The target is a bacterial acylphosphatase.

Target sequence: MTTWRWVVEGRVQGVGFRYFTTHAARSLGLRGWVRNRADGTVEIEVTGDASAVARLRLRVEMGPPGAHVSRIEEEALNRQPLDPLTGQPVGEGFGTIR

Starting antibody Fv, numbered sequentially along each chain: VH: QVQLQQPGAELVKPGASVKLSCKASGYIFDDYVMHWVKQRPGRGLEWIGRIIPEFGATKYNEKFKSKATLTVDKPSSTAYMQLSSLTSEDSAVYYCARLNIYPLFSIDYWGQGTTVTVSS VL: QAVVTQESALTTSPGETVTLTCRSSTGAIKTSNRVNWVQEKPDHLFTGLIGGYGSRVPGVPARFSGSLIGNKAALTITGAQTEDEAIYFCALYIVNRTVFGGGTKLTVL

All structures and outcomes here are computed predictions, and none has been confirmed by experiment.

Round 1 combines VH G56D with VL Y53T/V57I/N96G, and the design ranks higher than the start. Shortening VL Tyr53 in CDR-L2 gives up contact with target Trp4 and a hydrogen bond to target Glu74. VL Gly96 only grazes the target, as the asparagine did, and the other substitutions lie outside the interface. The antibody shifts, bringing VH Tyr102 against target Ser51 and VL Val95 against target Glu61. No single substitution can be credited, and all four carry forward as the template.

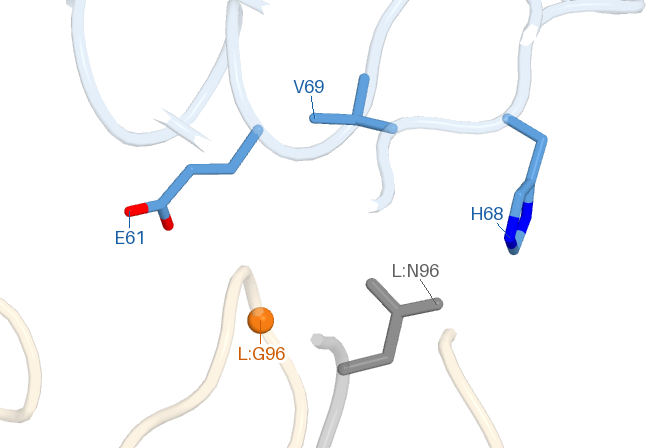
VL N96G near target Glu61, His68 and Val69, with the old side chain gray, the new one orange and target residues blue. Only one of the repeated predictions is pictured each time, with dashes for its possible hydrogen bonds; some don't hold up in repeat predictions, and the text doesn't count them.

In round 2, VH D30Y/A57V/Y102D with VL Y93F ranks far lower than the template. VH Tyr102 in CDR-H3 lies against target Ala50 and Ser51, whereas the short, charged aspartate only brushes Ser51. VL Phe93 loses the tyrosine's hydrogen bond to target Glu61. The other substitutions keep similar contacts, so these losses are the likelier causes.

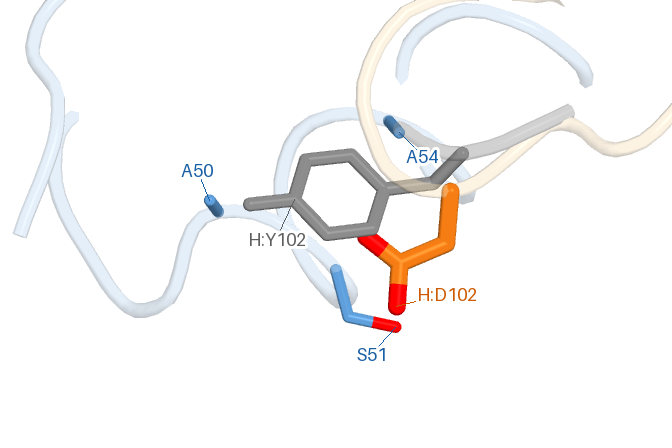
VH Y102D beside target Ala50, Ser51 and Ala54.

Round 3 tries VH F55Y/T58H/Y102W with VL T31S, which ranks lower. VH Trp102 still covers target Ala50 and Ser51, and VH Tyr55 adds a hydrogen bond to target Arg59, while VH Glu54 loses its salt bridge to that arginine. These contacts do not clearly explain the drop.

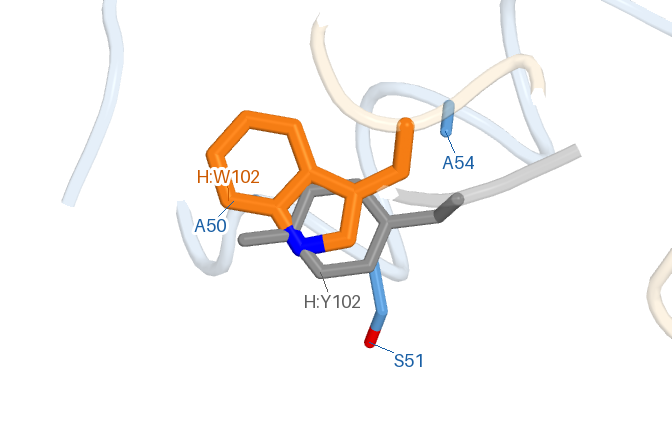
VH Y102W with target Ala50, Ser51 and Ala54.

VH Y102F, alone in round 4, ranks lower. Only a hydroxyl is removed, yet the ring no longer stays against target Ala50 and Ser51. The hydroxyl may help seat it on this small, partly polar patch of helix, though no specific hydrogen bond is evident.

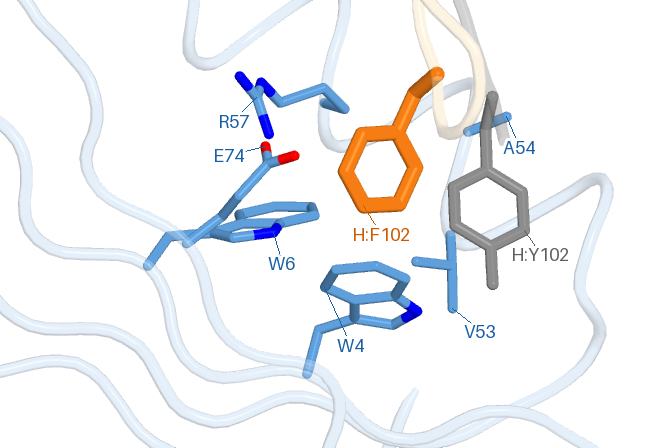
VH Y102F, with the old binder laid onto the new pose, among target Trp4, Trp6, Val53, Ala54, Arg57 and Glu74.

Round 5 makes VL Y93F by itself, and the design ranks lower. Phenylalanine cannot donate a hydrogen bond to the carboxylate of target Glu61, and neighboring VL Val95 also loses touch with that glutamate. The hydroxyl probably anchors this part of CDR-L3.

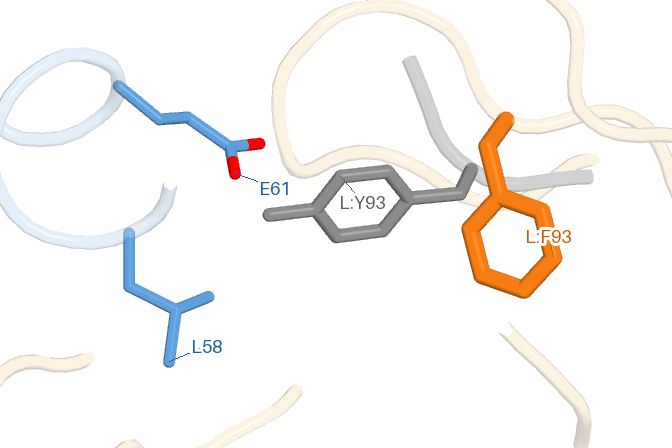
VL Y93F near target Leu58 and Glu61.

With VH I52M/Y102I and VL R97K, round 6 ranks far lower. VH Met52 keeps the isoleucine's contact with target Leu58, but the shorter VH Ile102 meets target Ala54 instead of Ala50 and Ser51. The pose moves, and VL Val95 leaves target Glu61 and Arg71. Losing the tyrosine plausibly contributes, as round 4 suggests.

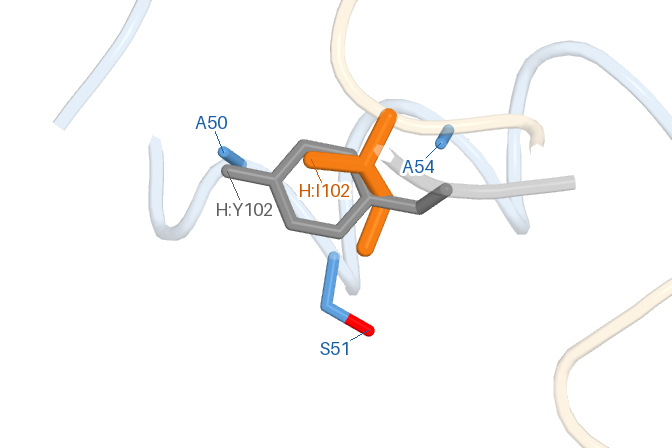
VH Y102I beside target Ala50, Ser51 and Ala54.

Round 7 introduces VH F55W/I101M with VL R34N and ranks far lower. VH Trp55 spreads beyond target Arg59 to Leu58 and Met62, while VH Met101 retains the isoleucine's partners. In CDR-L1, VL Asn34 replaces a salt bridge to target Glu74 with a hydrogen bond. The lost charge pairing may outweigh the broader aromatic contact.

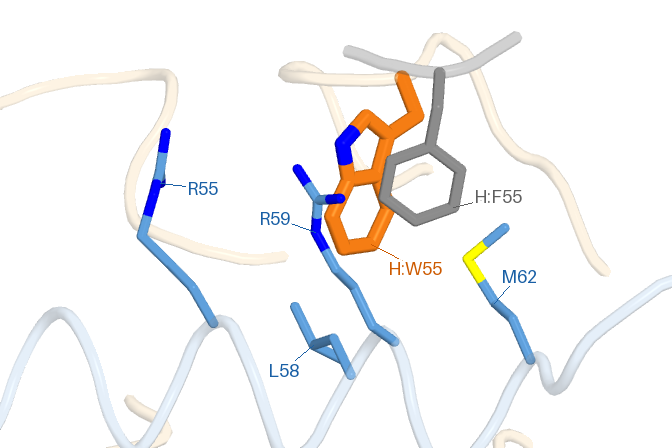
VH F55W among target Arg55, Leu58, Arg59 and Met62.

The lone substitution of round 8, VL R34F, ranks lower. The arginine pairs with target Glu74 but also sits near the like-charged target Arg57. Phenylalanine removes both attraction and repulsion, merely resting against Glu74, and VH Tyr102 moves off target Ala50 and Ser51. The salt bridge appears worth its awkward neighbor.

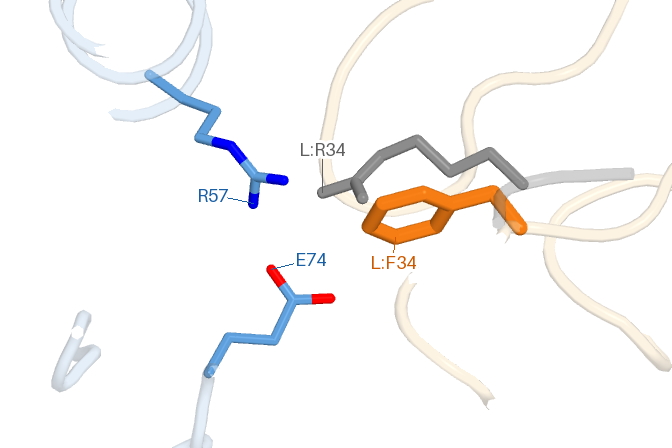
VL R34F near target Arg57 and Glu74.

In round 9, VH L99I with VL T31I/S32G/R97E ranks far lower. VL Ile31 reaches target Trp4, but VL Gly32 lacks the side chain that lay against target Glu74, and the pose shifts. Glycine may loosen CDR-L1, though the other substitutions could also reshape the loops.

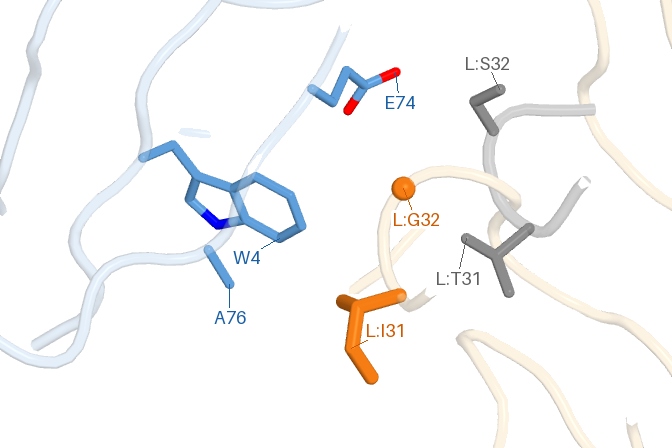
VL S32G and T31I near target Trp4, Glu74 and Ala76.

Round 10 pairs VH T58V/Y102W with VL R34P/V95A, and the result ranks far lower. The antibody cannot be placed reliably, so its new contacts are unknown. Proline cannot form VL Arg34's salt bridge, and alanine has less surface than VL Val95 to offer target Glu61, Val69 and Arg71. Either could contribute.

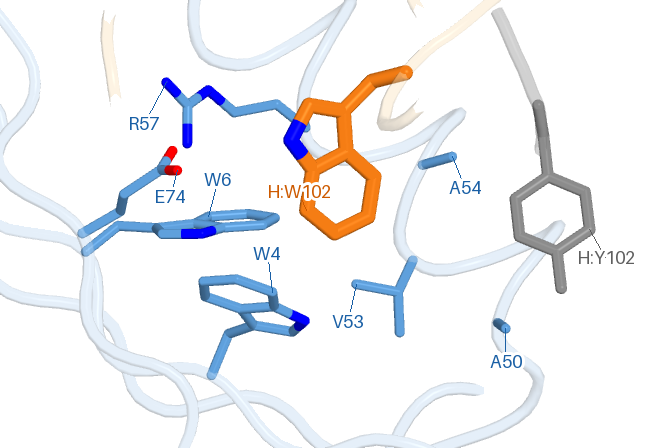
VH Y102W, with the variant laid onto the earlier design's pose, among target Trp4, Trp6, Ala50, Val53, Ala54, Arg57 and Glu74.

VH D31Y/F55A with VL T31R/R97S, in round 11, ranks far lower. VH Tyr31 in CDR-H1 touches target Ser51 and Arg55 but forfeits the aspartate's salt bridge to Arg55. VH Ala55 meets target Met62 and no longer covers Arg59. Neither VL position holds a contact, so the lost charge and ring are the more evident costs.

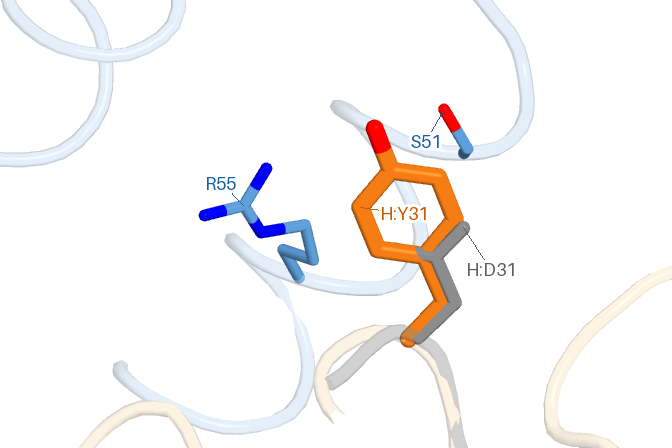
VH D31Y, with the old binder laid onto the new pose, beside target Ser51 and Arg55.

Round 12 tests VH K59L, which ranks about level with the template and is not kept. The lysine in CDR-H2 only skims target Glu61 and Val69, and leucine makes no lasting contact. This peripheral charge seems to contribute little.

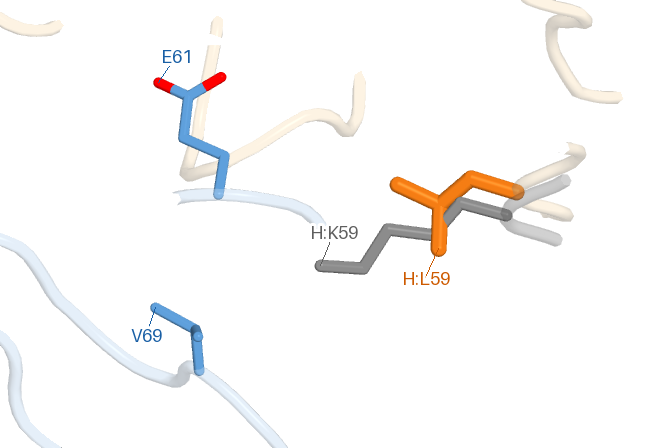
VH K59L near target Glu61 and Val69.

For round 13, VH D31M/E54R/A57N/T58G ranks far lower. VH Asp31 and Glu54 both formed salt bridges with target Arg55, and Glu54 also paired with target Arg59. Methionine offers only nonpolar contact, while the new arginine puts positive charge beside Arg55. The pose shifts, plausibly because attraction has become repulsion.

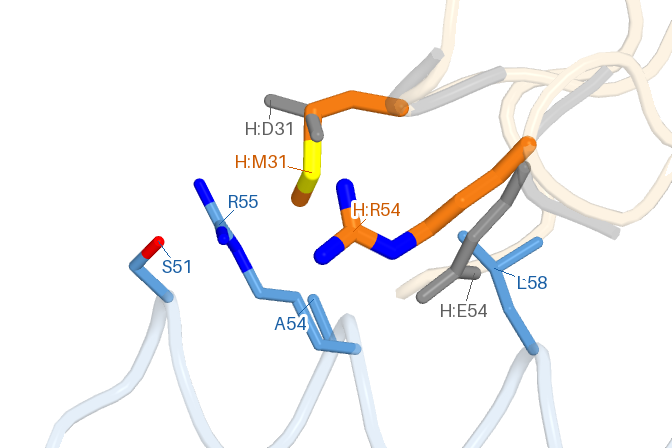
VH D31M and E54R, with the old binder laid onto the new pose, near target Ser51, Ala54, Arg55 and Leu58.

Round 14 makes VL T98F alone, and the design ranks far higher, becoming the template. Neither residue at this CDR-L3 position contacts the target. Elsewhere, VH Phe105 settles against target Arg57 and Leu58, and VH Glu54 releases target Arg59. The new ring may support CDR-H3 from within the antibody. However, VH Phe105 makes the same contacts in round 9, so they cannot be the whole explanation.

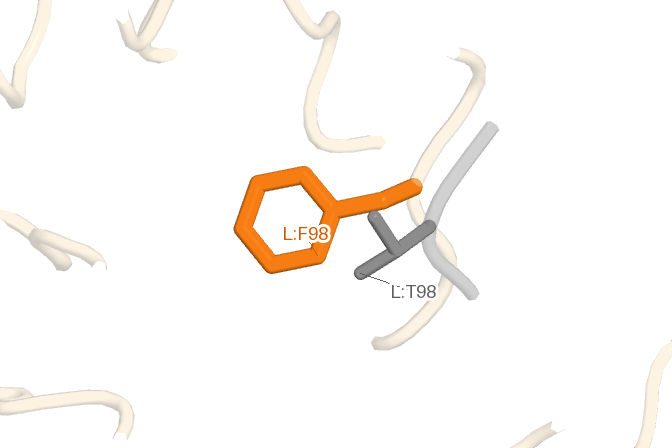
VL T98F, with no target residue close enough to be drawn.

In round 15, VH F55Y with VL K30T/G54N ranks higher, and all three carry forward. VH Tyr55 keeps the phenylalanine's contacts with target Arg59 and Met62, and VL Asn54 stays clear of the target. VL Thr30 removes a positive charge near target Arg71, while nearby VL Ser32 gains a hydrogen bond to target Glu73. Relief of repulsion is a plausible reason, but no substitution is isolated.

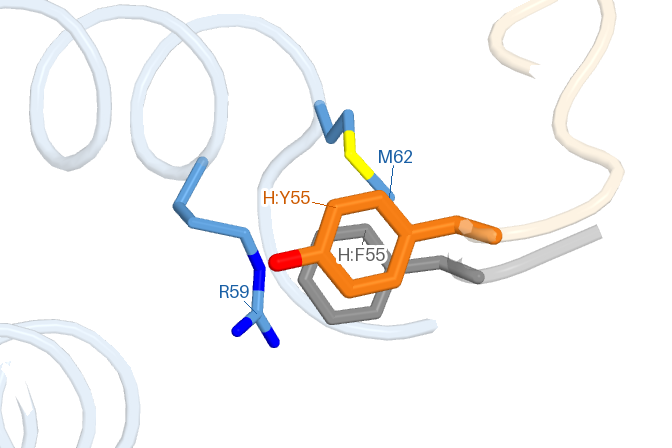
VH F55Y beside target Arg59 and Met62.

This last template is the best design overall and ranks far higher than the start, with a confidently predicted interface. It carries VH F55Y/G56D and VL K30T/Y53T/G54N/V57I/N96G/T98F.

Final sequences: VH: QVQLQQPGAELVKPGASVKLSCKASGYIFDDYVMHWVKQRPGRGLEWIGRIIPEYDATKYNEKFKSKATLTVDKPSSTAYMQLSSLTSEDSAVYYCARLNIYPLFSIDYWGQGTTVTVSS VL: QAVVTQESALTTSPGETVTLTCRSSTGAITTSNRVNWVQEKPDHLFTGLIGGTNSRIPGVPARFSGSLIGNKAALTITGAQTEDEAIYFCALYIVGRFVFGGGTKLTVL

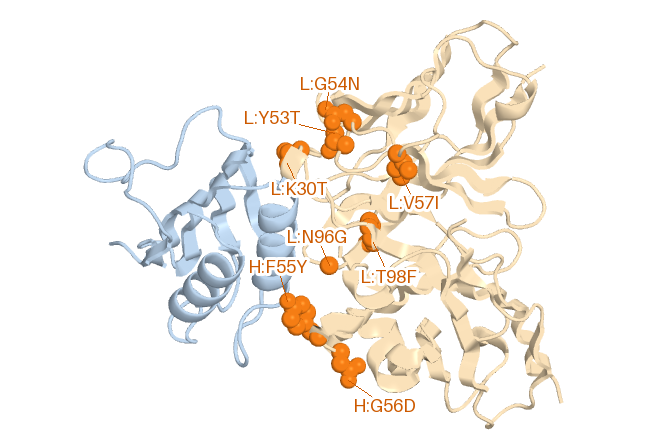
The final complex, with the target pale blue, the binder pale orange and side chains that differ from the start as orange spheres.

Against this target, the predictions favor a nonpolar center ringed by matched polar groups. VH Val33, Ile52, Ile101 and Phe105 surround target Leu58, and an aromatic ring at VH position 55 covers target Arg59 and Met62. Acidic VH Asp31 and Glu54 meet target Arg55, while VL Ser32 and Val95 contact the target's strand around Arg71 to Glu74.

Single substitutions give the firmest guidance: tyrosine at VH position 102 for target Ala50 and Ser51, tyrosine at VL position 93 for target Glu61, arginine at VL position 34 for target Glu74, and phenylalanine behind the interface at VL position 98. The predictions disfavor removing those hydroxyls or trading salt bridges for bulk and, less certainly, placing positive charge beside target Arg55 or Arg71.